# Designing a minibinder for a YwqK family antitoxin

The target is a toxin-antitoxin system YwqK family antitoxin from Aureivirga.

Target sequence: MKKVLFTISVLIGLGLSAQTKEPTYEKNEDLVKVTYYHDNGEVREQGFFKDKRLHGTWVKYNSNGEKVTLGNYYNGKKVGKWLFWQDDVLKEVNYDNNQVASVSKWKEASKVAYK

Starting binder: SRRRVRYFLFIYYYIEQGQQADGEAKKMYLKEAENLVEQFEKKIDEGKIKSDEEVQKIIKKFKELIKKAQ

This is the structural model for those sequences.
């Protein structure tokens, strides 16, 4: 299996400060793993493509390296449980073929009343 | 409580994915779960996250689940 890793930083960074790291790609069998980076060089988003469609687990990170989104795609569509974390609120969304099936919200324990 | 809940839910997510997956995908999910447990323990050791007896029981349970899913 060939790696589909091609650094474009040389091409894009010519004459301009390379202020962002280019995405990296790693091919493994029928999956292509992609990594996107924040301007500070830390990982911003990582996931897989299968047959040029979003597939498998996708994760987003804030600029401090903390995971803030986690979920799965199948054939380009969101499926199953997704976790979103923003402003100390964790949201759990269950998808059925890109459609929201349910939503649960979590706050830090000290600020959330159980219902 | 803030970052602890996030750690618990994200770790458990990867464990569940690893339990359902096979082959390379299973390895990837379980490795991610292990990485998050290590990060969580490191934050506790650094005093950035409060730990008590329940947190330690949960960490132990996560490690057991990861091992069992291998």
């Amino acid at each position: 299996m060939k790696k589909v890793l091609f650094t474009i930083s040389v091409l894009i960074g010519l004459g301009l400060s390379a202020q962002t790291k280019e995405p990296t790609y790693e091919k493994n069998e029928d999956l292509v793993k992609v990594t996107y980076y924040h301007d500070n060089g830390e990982v911003r988003e990582q996931g897989f493509f299968k047959d040029k469609r979003l597939h498998g687990t996708w994760v987003k990170y804030n600029s401090n390296g903390e995971k803030v989104t986690l979920g799965n795609y199948y054939n380009g569509k969101k499926v199953g449980k997704w976790l979103f974390w923003q402003d100390d609120v964790l949201k759990e969304v269950n998808y059925d073929n890109n459609q929201v099936a349910s939503v649960s919200k979590w706050k830090e324990a000290s600020k959330v009343a159980y219902k | 409580s803030r970052r602890r809940v996030r750690y618990f839910l994200f770790i458990y997510y990867y464990i569940e994915q690893g339990q359902q997956a096979d082959g390379e995908a299973k390895k990837m999910y379980l490795k991610e779960a292990e990485n998050l447990v290590e990060q969580f323990e490191k934050k506790i050791d650094e005093g950035k996250i409060k730990s008590d007896e329940e947190v330690q029981k949960i960490i132990k349970k996560f490690k057991e689940l990861i091992k069992k899913a291998q």

All structures and binding changes here are computed predictions, not experimental observations.

## Candidate 1: R2E, Y14F, Q17E

In the binder's first helix, Arg2 rests against target Glu108, Tyr14 packs on target Lys67 and Leu70, and Gln17 hydrogen-bonds to target Asn72. What these edits do, basically, is reduce predicted binding. No reliable pose emerges, so the cause is unclear. The starting sequence remains the working design.

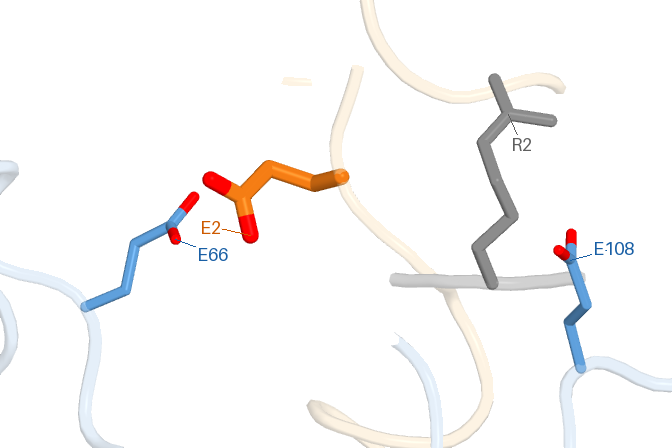
R2E laid onto the earlier design's pose, with the old side chain gray, the new one orange, and target Glu66 and Glu108 blue. Each close-up shows one of several predicted models, with close polar atoms joined by dashes; the text follows the consensus of the predictions, so the two can differ.

## Candidate 2: R6I, L9V

Binder Arg6 hydrogen-bonds to the backbone of target Lys67 and lies against target Trp85, while binder Leu9 touches target Leu90. Note on this pair: predicted binding stays put. Ile6 keeps Trp85 without the hydrogen bond, and Val9 meets target Leu83, Leu90 and Trp106. Nonpolar contact may offset the lost bond. Neither edit is kept.

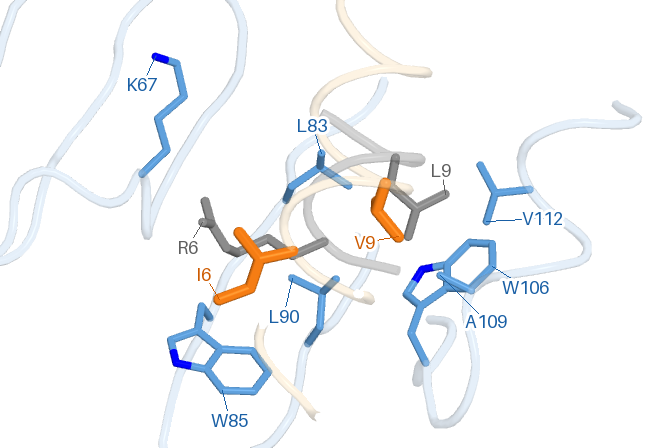
R6I and L9V with target Lys67, Leu83, Trp85, Leu90 and Trp106.

## Candidate 3: E16W

Binder Glu16, in helix 1, forms a salt bridge with target Lys81. E16W is expected to weaken binding. The pose is uncertain, but a bulky, neutral ring cannot supply that charge pairing, which may explain the loss. We keep Glu16.

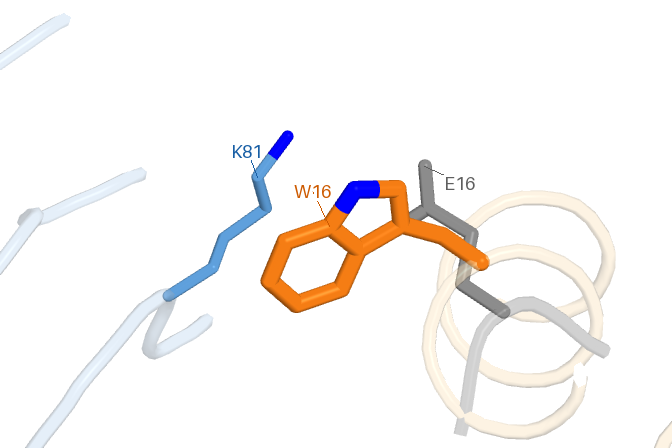
E16W beside target Lys81.

## Candidate 4: F10A

Binder Phe10, midway along helix 1, sits against target Lys67, Val68, Leu70 and Leu83. The F10A variant is predicted to bind the target worse. It has no dependable pose; a methyl group probably leaves this largely hydrophobic site underfilled. Phe10 stays.

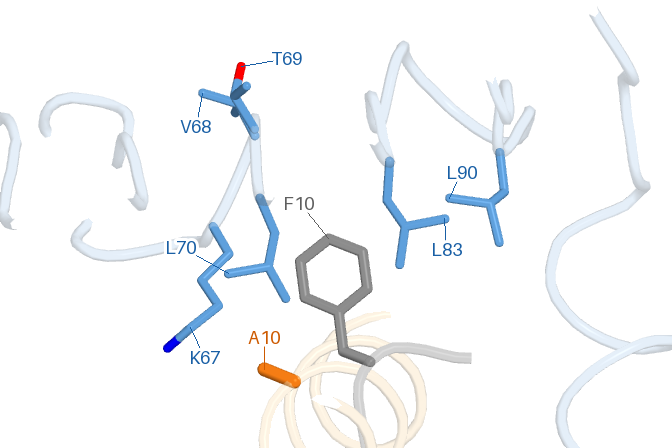
F10A among target Lys67, Val68, Leu70 and Leu83.

## Candidate 5: R6L, Y14E, Q17M

Binder Arg6 and Gln17 hydrogen-bond to the target's Lys67 backbone and Asn72, respectively, and binder Tyr14 covers target Lys67 and Leu70. What this trio does, basically, is lower predicted binding. The binder cannot be placed with confidence. Losing side-chain hydrogen bonds and an aromatic ring together could be responsible, and the set is dropped.

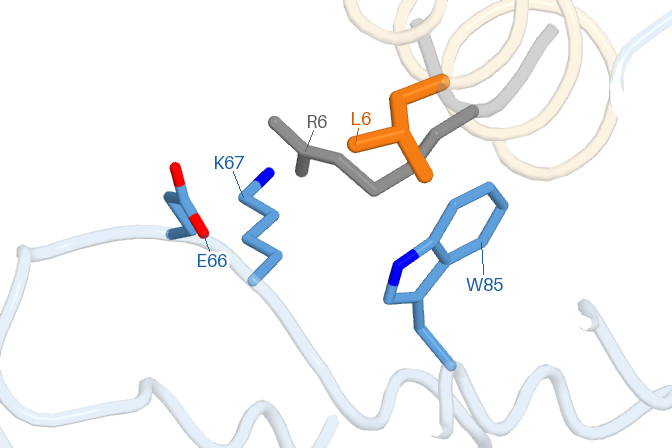
R6L near target Glu66, Lys67 and Trp85.

## Candidate 6: F10E

We return to binder Phe10 and its site around target Val68, Leu70 and Leu83. Note on F10E: predicted binding goes down. No trustworthy pose results, but burying a carboxylate among nonpolar groups is generally costly, even with a lysine nearby. The working design is unchanged.

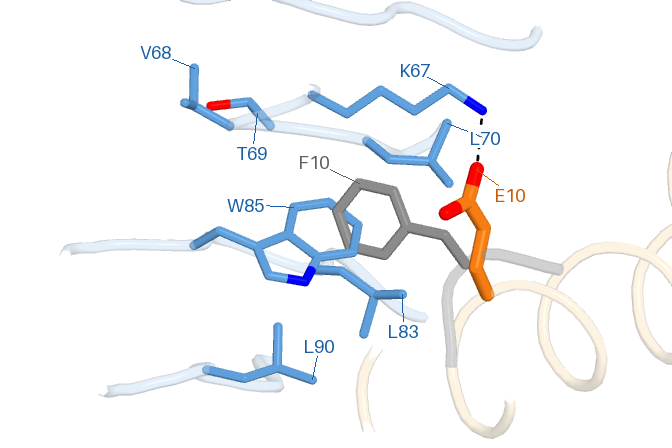
F10E with target Lys67, Val68, Leu70 and Leu83.

## Candidate 7: V5L, Y13W

In helix 1, binder Val5 has no consistent target contact. Binder Tyr13 lies on target Leu70, Gly71, Lys81 and Leu83, hydrogen-bonding to Asn72 and the Lys81 backbone. The pair is expected to improve binding greatly.

Leu5 reaches target Trp106 and Lys107. Trp13 gives up hydrogen bonding to Asn72, but keeps the Lys81 backbone bond and extends its packing to target Thr57 and Asn72. Binder Phe10 gains target Leu90, while binder Met28 leaves target Phe48. The larger side chains probably cover the surface more fully, though neither can be credited alone. Both enter the working design.

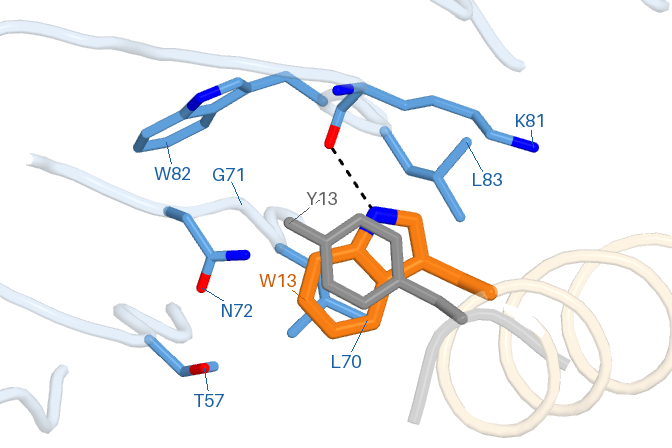
Y13W with target Thr57, Leu70, Gly71, Asn72, Lys81 and Leu83.

## Candidate 8: Y14A, Y29K, L36M

Binder Tyr14 touches target Lys67 and Leu70. From helix 2, binder Tyr29 hydrogen-bonds to target Thr57, and binder Leu36 leans on Lys67. This variant is predicted to bind the target far worse. With no credible pose, we can only suspect the loss of aromatic bulk. The edits are discarded.

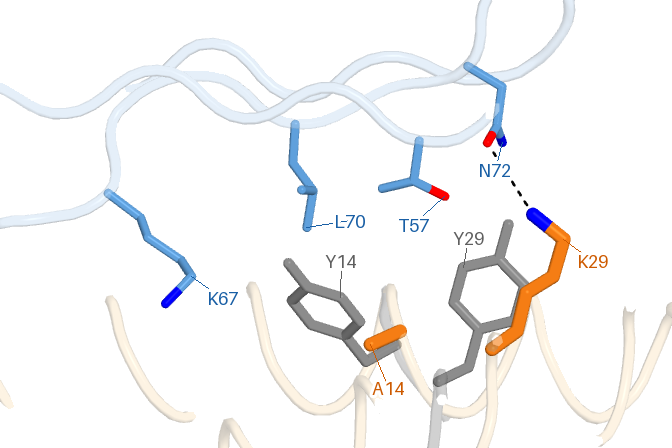
Y14A and Y29K with target Thr57, Lys67, Leu70 and Asn72.

## Candidate 9: R3K

Binder Arg3, near the start of helix 1, only grazes target Glu66. What R3K does, basically, is leave predicted binding as it was. Lys3 forms a salt bridge with Glu66, but such a pair at the interface's edge may gain little over contact with water. The edit is not kept.

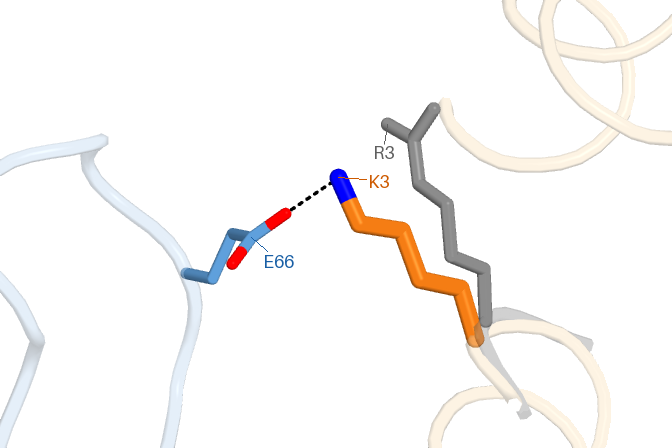
R3K beside target Glu66.

## Candidate 10: F8L, Y12D, Y29F

Binder Phe8 and Tyr12, in helix 1, make no lasting target contact; binder Tyr29 hydrogen-bonds to target Thr57. Note on these edits: predicted binding holds roughly steady.

Leu8 meets target Ala109. Asp12 pairs with target Lys81 and Lys115 and touches target Val112, and binder Ile58 gains target Ala113. Phe29, lacking the hydroxyl, just brushes Thr57. Gains and losses may cancel, and the working design stands.

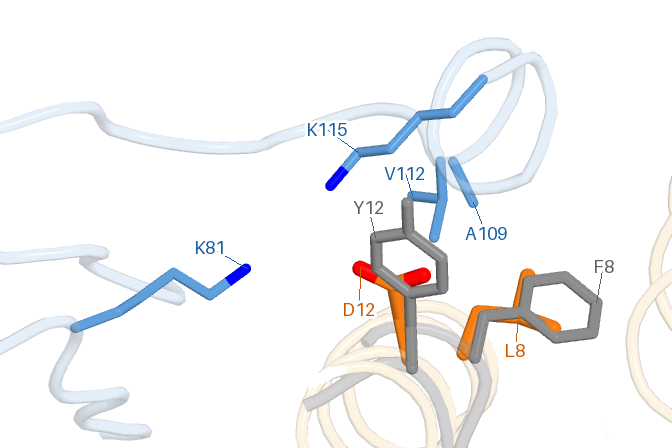
F8L and Y12D with target Lys81, Ala109, Val112 and Lys115.

## Candidate 11: F10Y

Binder Phe10 now contacts target Lys67, Val68, Leu70, Leu83 and Leu90. F10Y is expected to weaken binding sharply. Tyr10 hydrogen-bonds to the Lys67 backbone but loses its packing on Val68 and Leu90, and binder Leu36 comes off Lys67. Accommodating the hydroxyl seems to disturb a close nonpolar fit, at a cost the new bond does not repay. We keep Phe10.

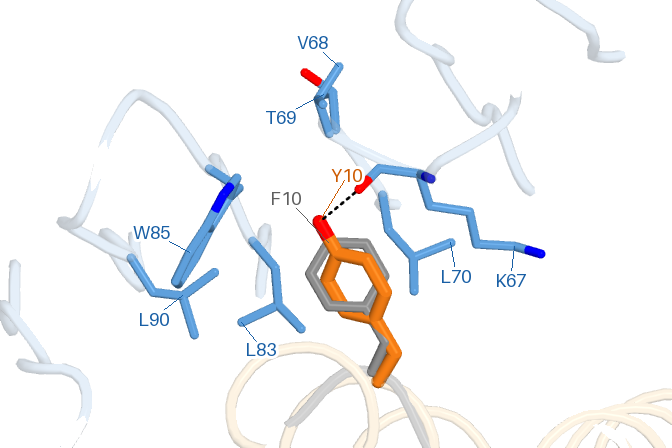
F10Y among target Lys67, Val68, Leu70, Leu83 and Leu90.

## Candidate 12: R2E, Y14H

In the working design, binder Arg2 lies against target Trp85 and forms a salt bridge with target Asp88. Binder Tyr14 covers target Lys67 and Leu70. The double variant is predicted to bind the target much worse.

Glu2 has no stable contact and His14 retains only Leu70, although binder Leu5 gains a backbone hydrogen bond to target Glu108. Charge reversal near an acidic loop and a smaller ring could both contribute. Neither edit is carried forward.

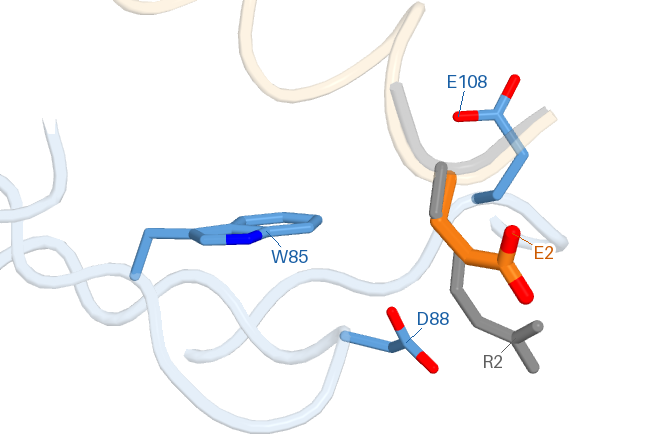
R2E near target Trp85, Asp88 and Glu108.

## Candidate 13: L9M

Binder Leu9 packs against target Leu90 and Trp106. What L9M does, basically, is boost predicted binding. Met9 holds only Leu90 steadily, while binder Phe10 gains target Trp85. These contacts do not fully explain the gain; flexible methionine may let its neighbor settle better. L9M joins the working design.

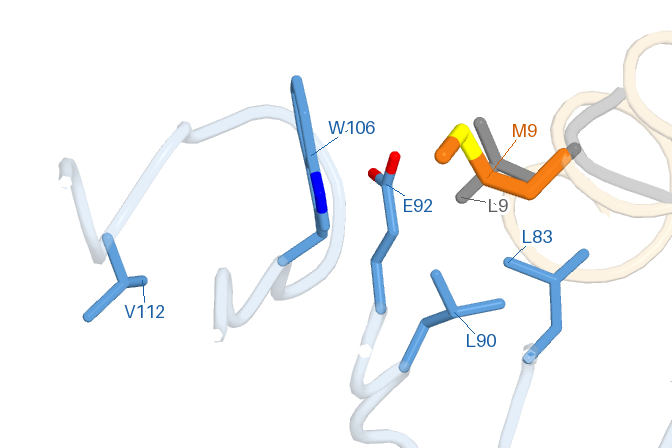
L9M with target Leu83, Leu90, Glu92, Trp106 and Val112.

## Candidate 14: R2E, F10Y, E32Q

Binder Arg2 pairs with target Asp88, Phe10 fills its hydrophobic site, and Glu32, in helix 2, pairs with target Lys67. Note on this combination: predicted binding falls steeply.

Glu2 disengages and Gln32 scarcely reaches Lys67. Tyr10 hydrogen-bonds to the target's Lys67 and Val68 backbones but loses packing on Val68 and Trp85. Binder Arg6 trades its Lys67 bond for a salt bridge with target Glu66, binder Tyr14 swaps packing on Lys67 for a hydrogen bond, and binder Leu36 loses Lys67. F10Y was damaging alone, so it probably contributes here. We drop the set.

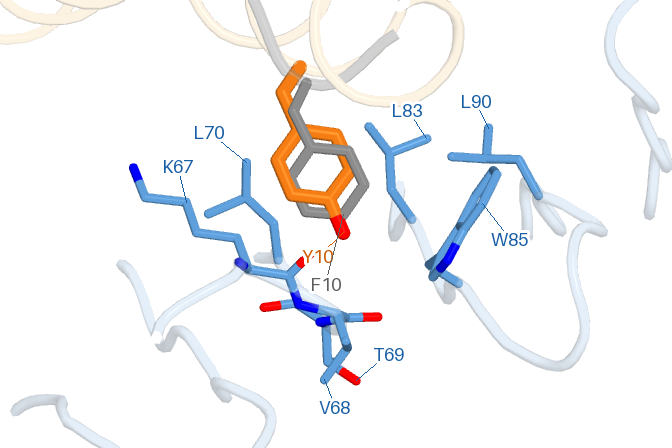
F10Y with target Lys67, Val68, Leu83, Trp85 and Leu90.

## Candidate 15: Y14V, E16D

Binder Tyr14 rests on target Lys67 and Leu70, and binder Glu16 pairs with target Lys81. These edits are expected to weaken binding substantially. No convincing pose appears. Both replacements are shorter and less favorable in a helix, so either reach or helix stability might suffer. The working design is unchanged.

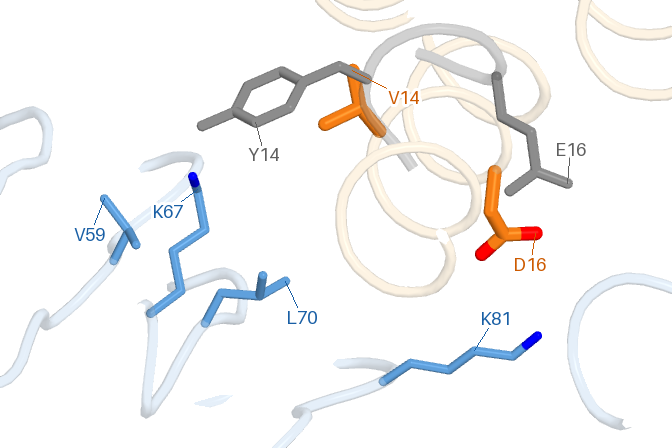
Y14V and E16D with target Val59, Lys67, Leu70 and Lys81.

## Candidate 16: R2I, R3D

Binder Arg2 forms its salt bridge with target Asp88, and binder Arg3 skims target Glu66. This variant is predicted to bind the target about as well. Ile2 packs on target Trp85 and Asp88. Asp3 puts like charge near Glu66, but binder Lys43 now pairs with that glutamate. These adjustments may compensate, suggesting that the Arg2 salt bridge is replaceable. Neither edit is retained.

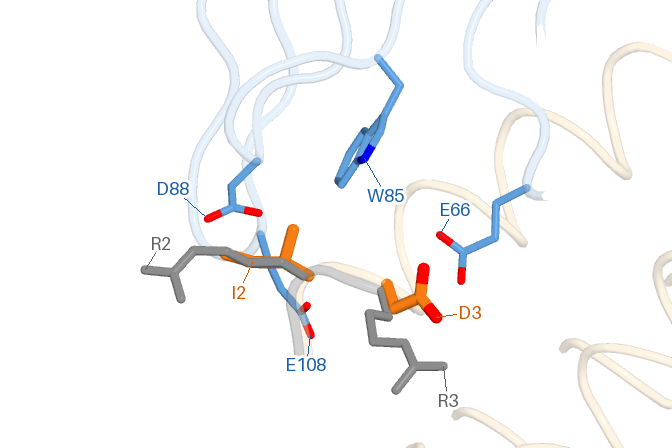
R2I and R3D with target Glu66, Trp85, Asp88 and Glu108.

## Candidate 17: K61H

Binder Lys61, in helix 3, has no persistent target contact. What K61H does, basically, is leave predicted binding about level. His61 also fails to engage, which probably explains the lack of effect. The edit is set aside.

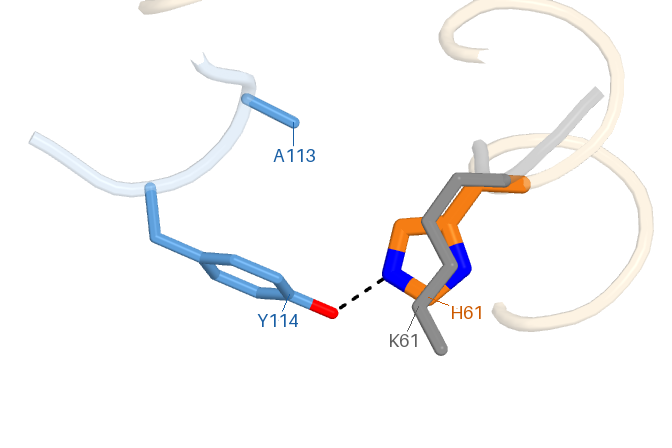
K61H with target Ala113 and Tyr114.

## Candidate 18: L5W, W13F

Binder Leu5 touches target Trp85, Trp106, Lys107 and Glu108. Binder Trp13 spreads from target Thr57 to Leu83 and hydrogen-bonds to the Lys81 backbone. Note on this pair: predicted binding drops sharply.

Trp5 keeps only Glu108. Phe13 has no side-chain hydrogen-bond donor and loses target Asn72 and Lys81. Binder Phe10 also loses target Trp85 and Leu90, despite small packing gains by binder Met9 and Tyr29. The first replacement may be too bulky and the second too small. Both are dropped.

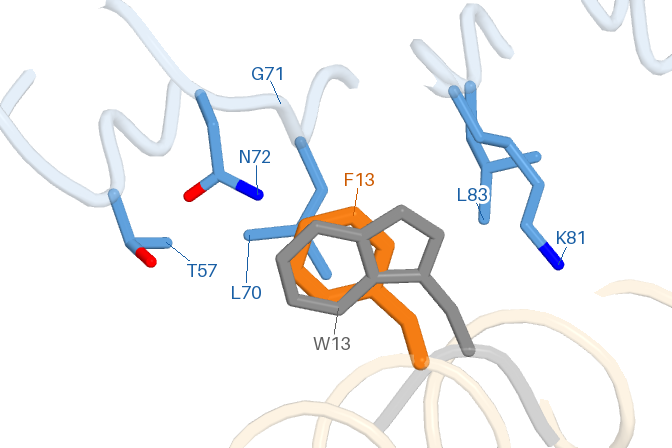
W13F with target Thr57, Leu70, Gly71, Asn72, Lys81 and Leu83.

## Candidate 19: R3Q, Y12R, K61H

Binder Arg3 sits just within reach of target Glu66, while binder Tyr12 and Lys61 have no regular target partners. The trio is expected to improve binding.

Gln3 only brushes target Glu66 and Trp85. Arg12, although near the like-charged target Lys81, forms a salt bridge with target Glu92, hydrogen-bonds to the target's Val112 backbone, and packs on Val112 and Lys115. His61 now meets target Tyr114, and binder Phe62 gains target Ala113. Since K61H alone changed little, Arg12 may help draw the target's C-terminal segment against helix 3, but its effect is not isolated. All three edits are kept.

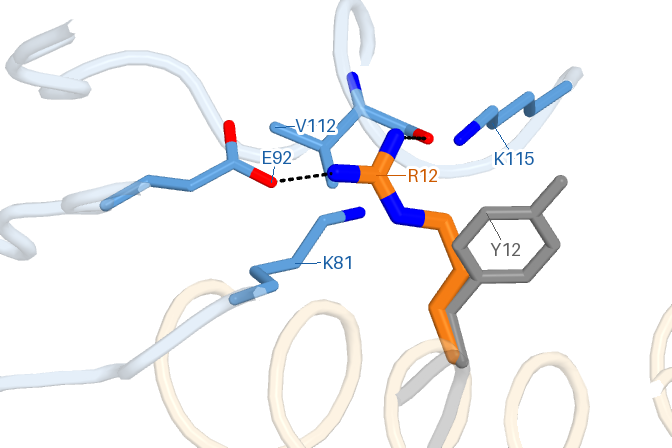
Y12R with target Lys81, Glu92, Val112 and Lys115.

## The final design

Candidate 19 is the best overall, carrying R3Q, V5L, L9M, Y12R, Y13W and K61H. It has a confidently modelled interface and is predicted to bind far better than the starting design.

Final binder: SRQRLRYFMFIRWYIEQGQQADGEAKKMYLKEAENLVEQFEKKIDEGKIKSDEEVQKIIKHFKELIKKAQ

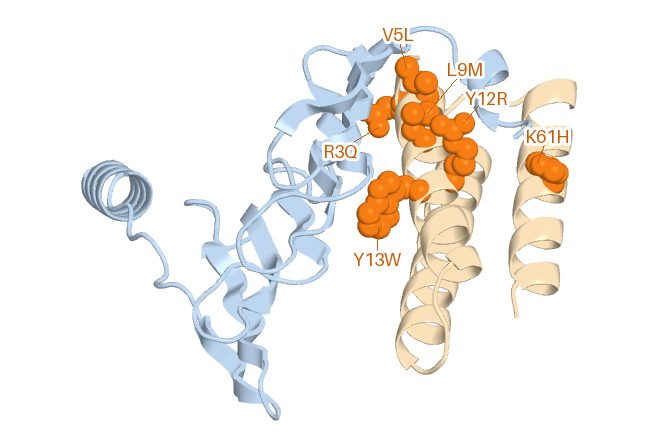
The final complex, with the target pale blue, the binder pale orange, and side chains that differ from the start as orange spheres.

## What this target wants from a binder

The predictions favor a helix that lays hydrophobic side chains across the target's strands. Binder Phe10, against target Val68, Leu70 and Leu83, is the clearest requirement: alanine, glutamate and tyrosine each weaken predicted binding. Beside it, Met9 is preferred to leucine near target Leu90. Leu5 near target Trp106 and Trp13 near target Leu70 and Lys81 are favored as a pair, combining moderate aliphatic bulk with a broad ring that donates a hydrogen bond.

Around this core, the predictions favor binder Glu16 opposite target Lys81 and, less certainly, long, basic Arg12 toward target Glu92, accompanied by His61 near target Tyr114. Binder Tyr14 is worth keeping over target Lys67 and Leu70, and glutamate at binder position 2 is worth avoiding, although both positions were changed only alongside others. Binder position 3 appears tolerant.

Above all, the predictions argue against trading close nonpolar packing for extra polar contacts: a new hydrogen bond or salt bridge does not by itself mean better predicted binding.